Q: The target is a bacterial tail assembly chaperone: MGLLTKDAILAAEDKKFEDVDVPEWGGSVRVRMMSASERDQWENETYGTGQVNTVDFRARFVALCAIDEAGNLLFTPDDIDALGSKSAAAVQRVFNAAQKLNALSAKDIQELEKNSGAAPSGGSSSNSPGDSASPTPT

The starting antibody Fv, numbered sequentially along each chain, is: VH: EVQLVESGGGLVQPGGSLRLSCAASGFTISDYPMHWVRQAPGKGLEWVAYINRWLGITSYADSVKGRFTISADTSKNTAYLQMNSLRAEDTAVYYCARDGVSPTFPTGPGYWGQGTLVTVSS VL: DIQMTQSPSSLSASVGDRVTITCRASQSIGNFLAWYQQKPGKAPKLLIYSASSLYSGVPSRFSGSRSGTDFTLTISSLQPEDFATYYCQQLLRGPNTFGQGTKVEIK

Modelled complex:
Amino acid sequence: MGLLTKDAILAAEDKKFEDVDVPEWGGSVRVRMMSASERDQWENETYGTGQVNTVDFRARFVALCAIDEAGNLLFTPDDIDALGSKSAAAVQRVFNAAQKLNALSAKDIQELEKNSGAAPSGGSSSNSPGDSASPTPT
Amino acid sequence: EVQLVESGGGLVQPGGSLRLSCAASGFTISDYPMHWVRQAPGKGLEWVAYINRWLGITSYADSVKGRFTISADTSKNTAYLQMNSLRAEDTAVYYCARDGVSPTFPTGPGYWGQGTLVTVSS
Amino acid sequence: DIQMTQSPSSLSASVGDRVTITCRASQSIGNFLAWYQQKPGKAPKLLIYSASSLYSGVPSRFSGSRSGTDFTLTISSLQPEDFATYYCQQLLRGPNTFGQGTKVEIK
């Protein structure tokens, strides 16, 4: 692959979605890729006040990314409590795809897992590669 | 058609309380970031408060933090600003506003109410 | 907090003039800046979002640009209806501070 020009970069169709098979629900969920600007807004709104809301964070992120065939968001903020009460495994499948598409870092996941109801390991042992990278805190 | 209508302004004594309402039509209020912005007579715009139900966060200007509370009630399709411990410097026209572009994150309040006047005076 | 410094505080111009208004952020805000027009006795109107994107229904004589932490609103050919006060606002993170405003008077 050669070096891209400015015009080629700006003209490229690069925002993707992925359909995630969710056997627990008997179908698939479409997740969207945010623009770089949207991803930055999410980060700055999530962390920028110094207070991070971790309650149902996987369900909240899924709600921001799950779309219908027309590209409209599938959930509303009022649906988040109900979504958070669904199967942890099912929600995790959709969240994993959404986090990968949207480049959530391991640091982002660690910050969001604080107070999520999981018992985080005491810093030192959770620094093992692979172990601390699990997106399933329950 | 998107519309926002503020109400609840009036004259109140220092130390008093007032609740402003922002009735929304043409959209579901909880689906969008909502702002309160105020303007003292003859002065510029001052951002007051923000609620984002997608992220479950609220944010406040330092001048009102601890005294004002923003909330939204989807069943009434209404946002609120509860104002406690009011001071003379809180005298202003208060606007509610909805983002005009993004459904999930603030990129620019594009729909504004007409404003409601709050006067804090002895 | 992120401070937004607007200049000039006021200006006078003739119909047809090119007018520029600047807004400087005290720290990097990326493209998370909006421009507003406000006429006396009215609510503000959104003109530009994301630093350079024209809001729906806004005349094409308005444009926005960014260079680092400096943002510019340009009116390419001033019209009589452009008499107003203009504000910038940062939307990177709360508090979503406004600039102090620029009053544009038509000669």

All structures and binding outcomes here come from prediction rather than measurement.

If built, would a design with heavy-chain serine 30 to aspartate, tryptophan 54 to tyrosine, glycine 56 to phenylalanine and proline 106 to valine outbind the start?

A: Probably not; it is predicted to fall far short, with no reliable pose. Trp54 in CDR-H2 had nestled against target Ala63, Leu64, Leu73 and Phe75. A smaller ring there, or bulk replacing Gly56 beside target Asn53, may spoil the fit.

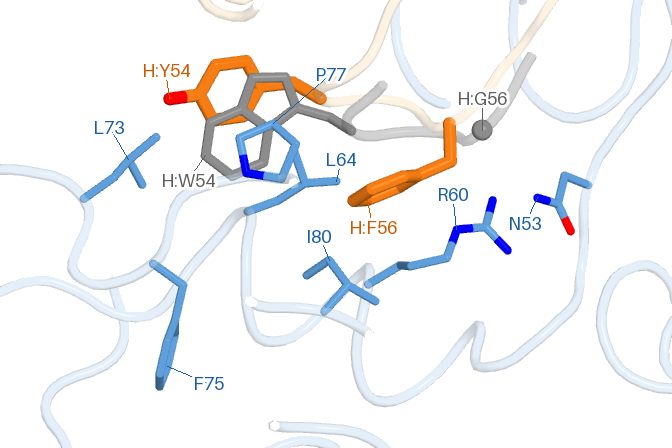
Heavy-chain tryptophan 54 to tyrosine and glycine 56 to phenylalanine near target Leu73 and Asn53, with old side chains gray, new ones orange and target residues blue. Throughout, dashed lines are the polar contacts of just the one model drawn; only those that persist from model to model count as bonds in the text.

Q: If we swap heavy-chain phenylalanine 105 to methionine and light-chain arginine 93 to tyrosine, does the hold change?

A: Not really; predicted binding is about the same, so the start remains the working design. The pose shifts, and in CDR-H3 Met105 meets target Glu38, whereas phenylalanine lay against Gln41, Trp42 and Leu64. Tyr93 keeps arginine's contact with target Gly48.

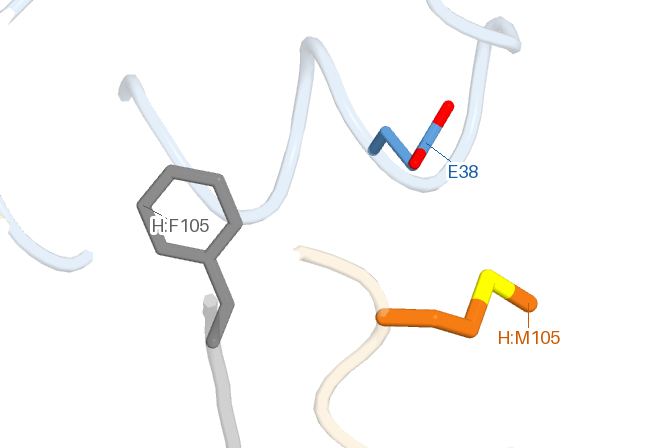
Heavy-chain phenylalanine 105 to methionine near target Glu38.

Q: Is binding impaired by heavy-chain arginine 53 to isoleucine and proline 106 to alanine, with light-chain phenylalanine 32 to threonine and leucine 92 to phenylalanine?

A: Yes, severely, in a prediction that finds no convincing pose. Isoleucine cannot reproduce Arg53's salt bridge to target Asp78, and threonine offers less surface than Phe32 laid against target Ser37, Asp40 and Gln41. Either could matter.

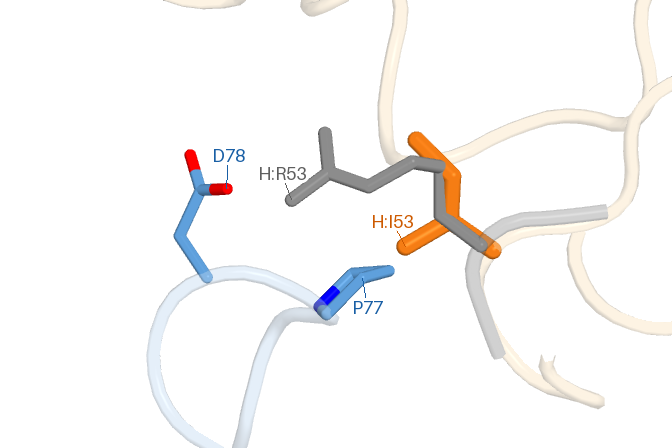
Heavy-chain arginine 53 to isoleucine near target Pro77 and Asp78.

Q: Which way does binding move with heavy-chain serine 30 to tyrosine and arginine 53 to phenylalanine?

A: Sharply downward, as modelled, and the placement is uncertain. Both positions face target Pro77 and Asp78, where aromatic rings probably substitute poorly for a complementary charge.

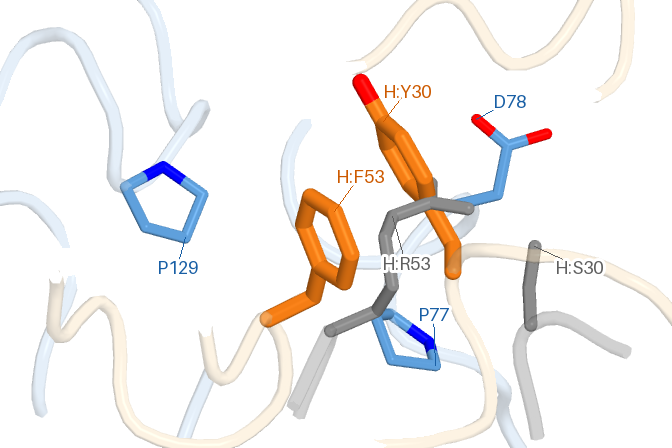
Heavy-chain serine 30 to tyrosine and arginine 53 to phenylalanine near target Pro77 and Asp78.

Q: Would heavy-chain arginine 53 to leucine and phenylalanine 105 to leucine beat the working design?

A: Probably not; expected binding is far weaker, with no settled pose. Leucine offers target Asp78 no charge and target Trp42 no ring. Since methionine was tolerated at 105, I suspect position 53 more.

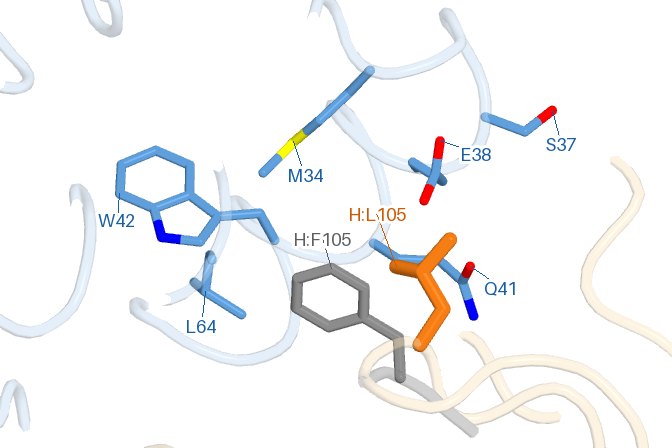
Heavy-chain phenylalanine 105 to leucine near target Gln41, Trp42 and Leu64.

Q: Does the grip change with heavy-chain arginine 53 to asparagine, leucine 55 to asparagine and serine 59 to threonine, plus light-chain leucine 91 to tyrosine?

A: Yes, it is predicted to loosen greatly, leaving no trustworthy pose. Neutral Asn53 cannot form a salt bridge to target Asp78, so polarity alone may be insufficient. Leu55's packing against target Glu45 is also at stake.

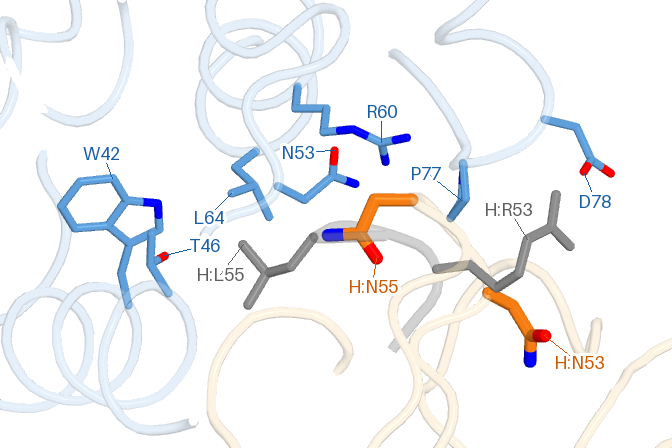
Heavy-chain arginine 53 to asparagine and leucine 55 to asparagine near target Asp78, Arg60 and Trp42.

Q: Do heavy-chain threonine 104 to isoleucine and proline 106 to threonine impair binding?

A: Not at all; predicted binding is enhanced, and this becomes the working design. In CDR-H3, Ile104 touches target Leu73 as well as Leu64, plausibly suiting that greasy patch. Thr106 keeps the backbone hydrogen bond to target Gln41 and adds one to Glu45, perhaps because it has the amide hydrogen proline lacks.

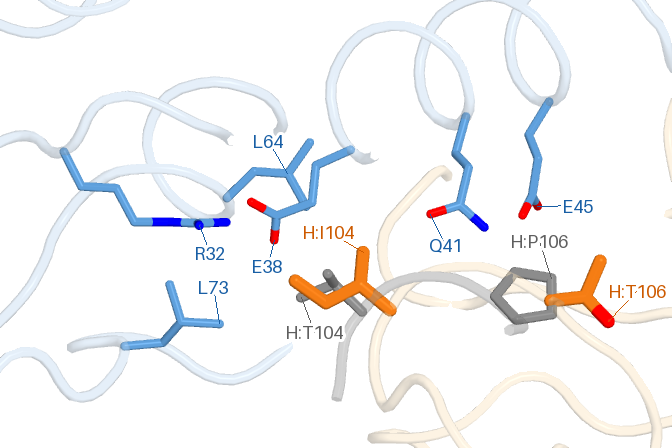
Heavy-chain threonine 104 to isoleucine and proline 106 to threonine near target Leu64, Leu73 and Glu45.

Q: What direction does binding take with heavy-chain serine 59 to tyrosine and light-chain leucine 92 to tyrosine?

A: Upward, by prediction, so both carry forward. Tyr59 rests against target Thr49, which serine only grazed. In CDR-L3, Tyr92 retains leucine's packing on target Asn44 and gains a backbone hydrogen bond to it. Either mutation could be responsible.

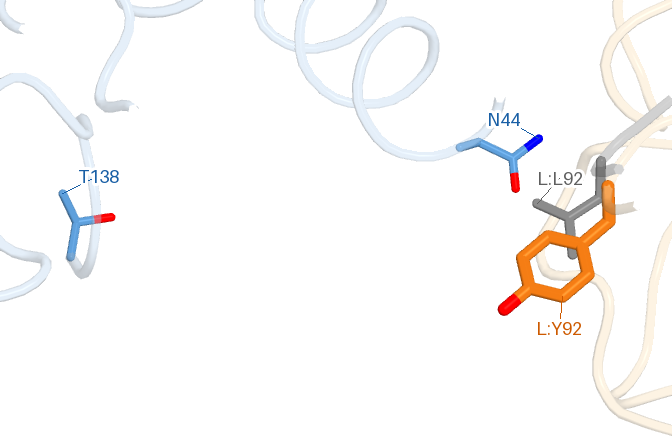
Light-chain leucine 92 to tyrosine near target Asn44.

Q: Would heavy-chain glycine 56 to valine and tyrosine 59 to phenylalanine outdo the working design?

A: Probably not; it is computed to be much weaker. Phe59 still contacts target Thr49. Val56 keeps the bond to target Asn53 but presses against target Arg60, whose backbone hydrogen bonds switch from heavy-chain Arg53 and Trp54 to Leu55. This loop may need glycine's compactness.

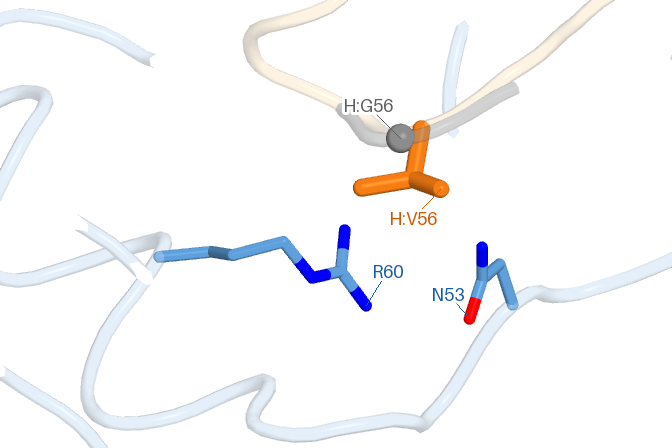
Heavy-chain glycine 56 to valine near target Asn53 and Arg60.

Q: Does it hold differently with heavy-chain serine 30 to arginine, tyrosine 50 to lysine and phenylalanine 105 to glutamate, plus light-chain leucine 91 to histidine?

A: Yes, the modelled hold is far poorer, although Lys50 turns a hydrogen bond with target Glu45 into a salt bridge. Glu105 loses the contact with target Trp42 and sits against Glu38, where like charges probably repel. The pose shifts, breaking hydrogen bonds to target Asn53 and Asp78.

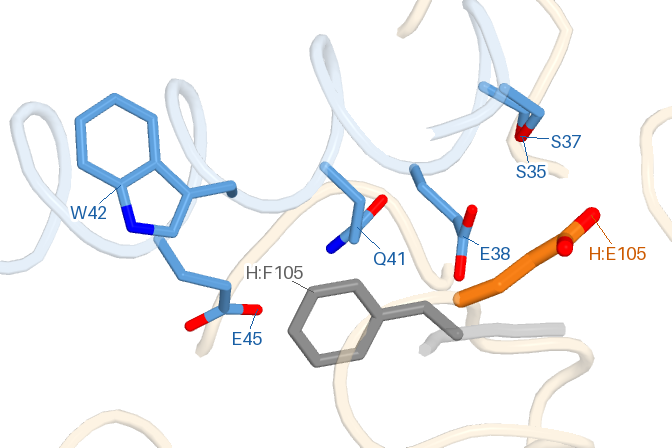
Heavy-chain phenylalanine 105 to glutamate near target Glu38 and Trp42.

Q: Is binding harmed by heavy-chain aspartate 31 to serine, tyrosine 59 to serine, isoleucine 104 to threonine and threonine 106 to proline?

A: Yes, predicted binding drops. Thr104 no longer reaches target Leu73, Pro106 loses the backbone bond to Glu45, and Ser59 leaves Thr49, undoing earlier gains. Position 31 stays peripheral.

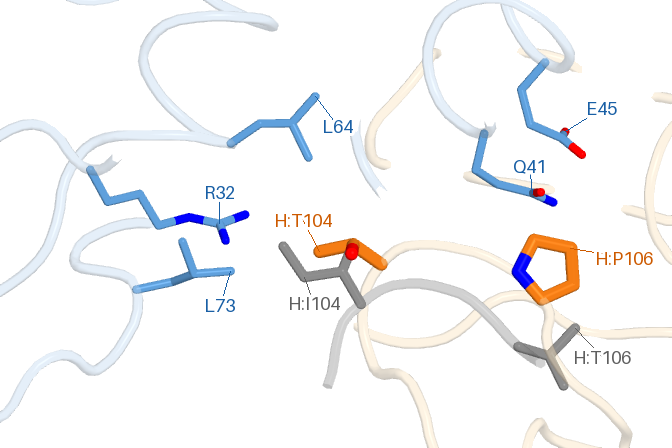
Heavy-chain isoleucine 104 to threonine and threonine 106 to proline near target Leu73 and Glu45.

Q: Where does binding go with heavy-chain serine 30 to tryptophan and arginine 53 to lysine?

A: Downward, in the prediction. Trp30 only skims the target. Lys53 keeps the contacts with target Arg60 and Pro77 but loses the Asp78 salt bridge, and framework Thr74 lets go of Asp78 too. Arginine's forked tip may matter beyond its charge.

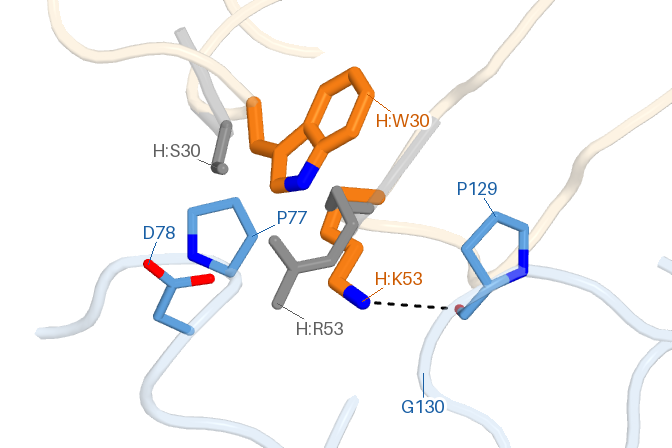
Heavy-chain serine 30 to tryptophan and arginine 53 to lysine near target Pro77 and Asp78.

Q: Would heavy-chain aspartate 31 to leucine and tyrosine 59 to serine, with light-chain leucine 91 to asparagine and proline 95 to isoleucine, surpass the working design?

A: Most likely, yes; predicted binding improves, and all four carry forward. In CDR-H1, Leu31 settles against target Thr76, which aspartate only brushed, and neighboring Ser30 hydrogen-bonds to target Asp78. Removing a negative charge near that acid may help. Asn91 preserves a backbone bond to target Asn44, while Ile95 and Ser59 make only glancing contact, so Tyr59 appears dispensable.

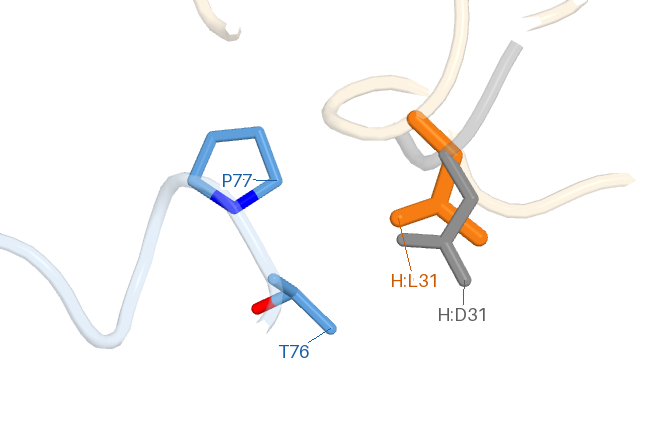
Heavy-chain aspartate 31 to leucine near target Thr76 and Pro77.

Q: Is the hold altered by heavy-chain leucine 55 to threonine, isoleucine 57 to alanine and phenylalanine 105 to alanine, plus light-chain tyrosine 92 to tryptophan?

A: Yes, it is expected to weaken. Thr55 hydrogen-bonds to target Glu45 but leaves Leu64. Ala57 loses its packing against target Glu45, Gly50 and Val52, and Ala105 retains only Gln41. Trp92, like tyrosine by now, merely grazes target Asn44. Lost packing probably outweighs the new bond.

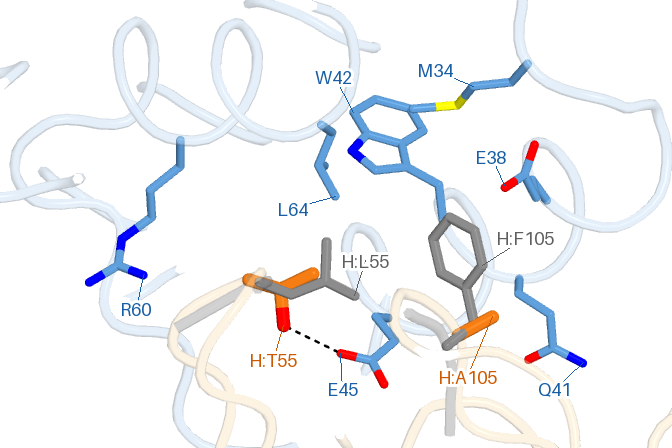
Heavy-chain leucine 55 to threonine and phenylalanine 105 to alanine near target Trp42, Glu45 and Leu64.

Q: Do heavy-chain leucine 55 to lysine and light-chain glycine 94 to proline impair binding?

A: Yes, greatly, as computed. Lys55 trades target Leu64 for Trp42 and a hydrogen bond to Thr46, placing a charge in partly hydrophobic surroundings. Pro94 touches target Glu45 but may distort CDR-L3, since neighboring Arg93 loses its backbone pairing with target Thr49.

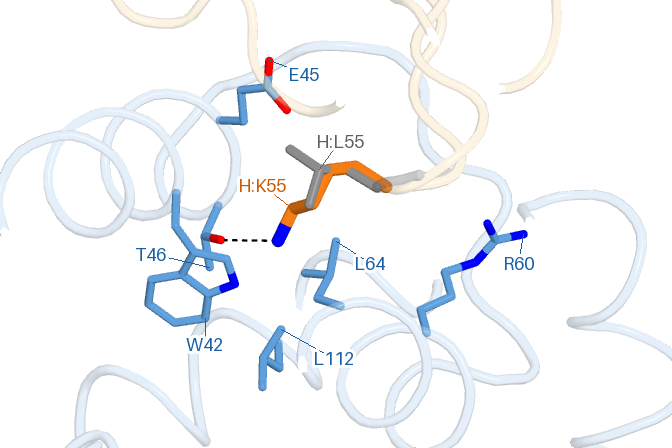
Heavy-chain leucine 55 to lysine near target Trp42, Thr46 and Leu64.

Q: Which way does binding shift with heavy-chain threonine 106 to proline and light-chain tyrosine 92 to leucine?

A: Steeply downward, by prediction. Pro106 still touches target Glu45 but forfeits threonine's backbone and side-chain hydrogen bonds, and heavy-chain Asn52 loses its bond there too. Position 92 remains marginal, though light-chain Arg93 loses a hydrogen bond to target Asn44. The disrupted Glu45 network seems the likelier cause.

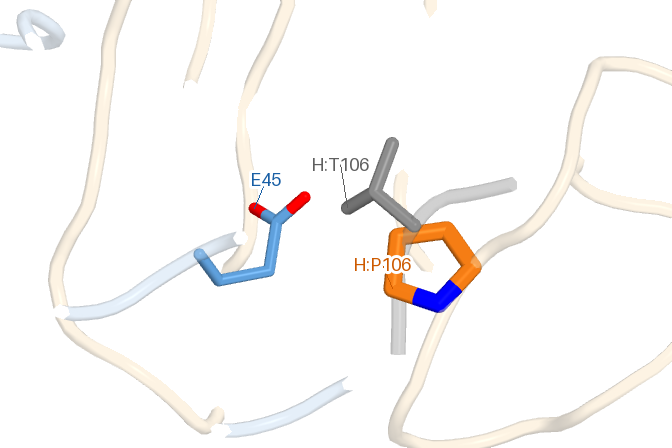
Heavy-chain threonine 106 to proline near target Glu45.

Q: Which design is best overall?

A: The one with heavy-chain Leu31, Ile104 and Thr106 and light-chain Asn91, Tyr92 and Ile95. It is predicted to bind far better than the start, with a confidently modelled interface: VH: EVQLVESGGGLVQPGGSLRLSCAASGFTISLYPMHWVRQAPGKGLEWVAYINRWLGITSYADSVKGRFTISADTSKNTAYLQMNSLRAEDTAVYYCARDGVSPIFTTGPGYWGQGTLVTVSS VL: DIQMTQSPSSLSASVGDRVTITCRASQSIGNFLAWYQQKPGKAPKLLIYSASSLYSGVPSRFSGSRSGTDFTLTISSLQPEDFATYYCQQNYRGINTFGQGTKVEIK

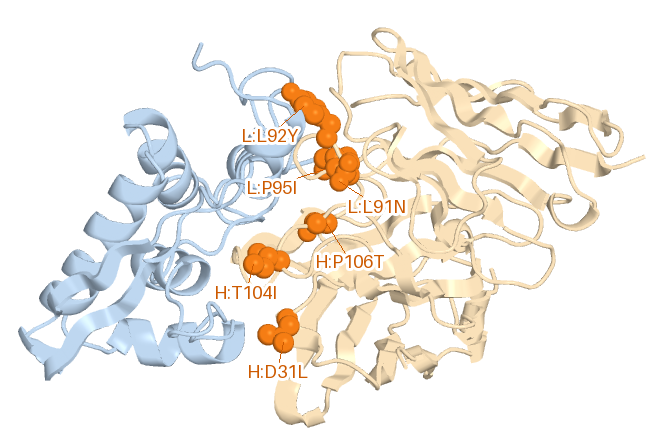
The final complex, with the target pale blue, the binder pale orange and side chains differing from the start as orange spheres.

Q: What does this target want from a binder?

A: The predictions favor hydrogen-bond donors around its helical acids: heavy-chain Tyr50, Asn52 and Thr106 for Glu45, and Arg53, supported by Ser30 and Thr74, for Asp78. They favor hydrophobic bulk at heavy-chain 31, 54, 55, 57, 104 and 105, covering target Trp42, Val52, Leu64, Leu73 and Thr76. Heavy-chain Gly56 pairs its backbone with target Asn53, while light-chain Asn91 and Arg93 engage target Asn44.

In the heavy chain, they argue against replacing Arg53, enlarging Gly56, putting charge at 55, using an acid or alanine at 105, or restoring proline at 106. Every design combines mutations, so these individual assignments remain inferences.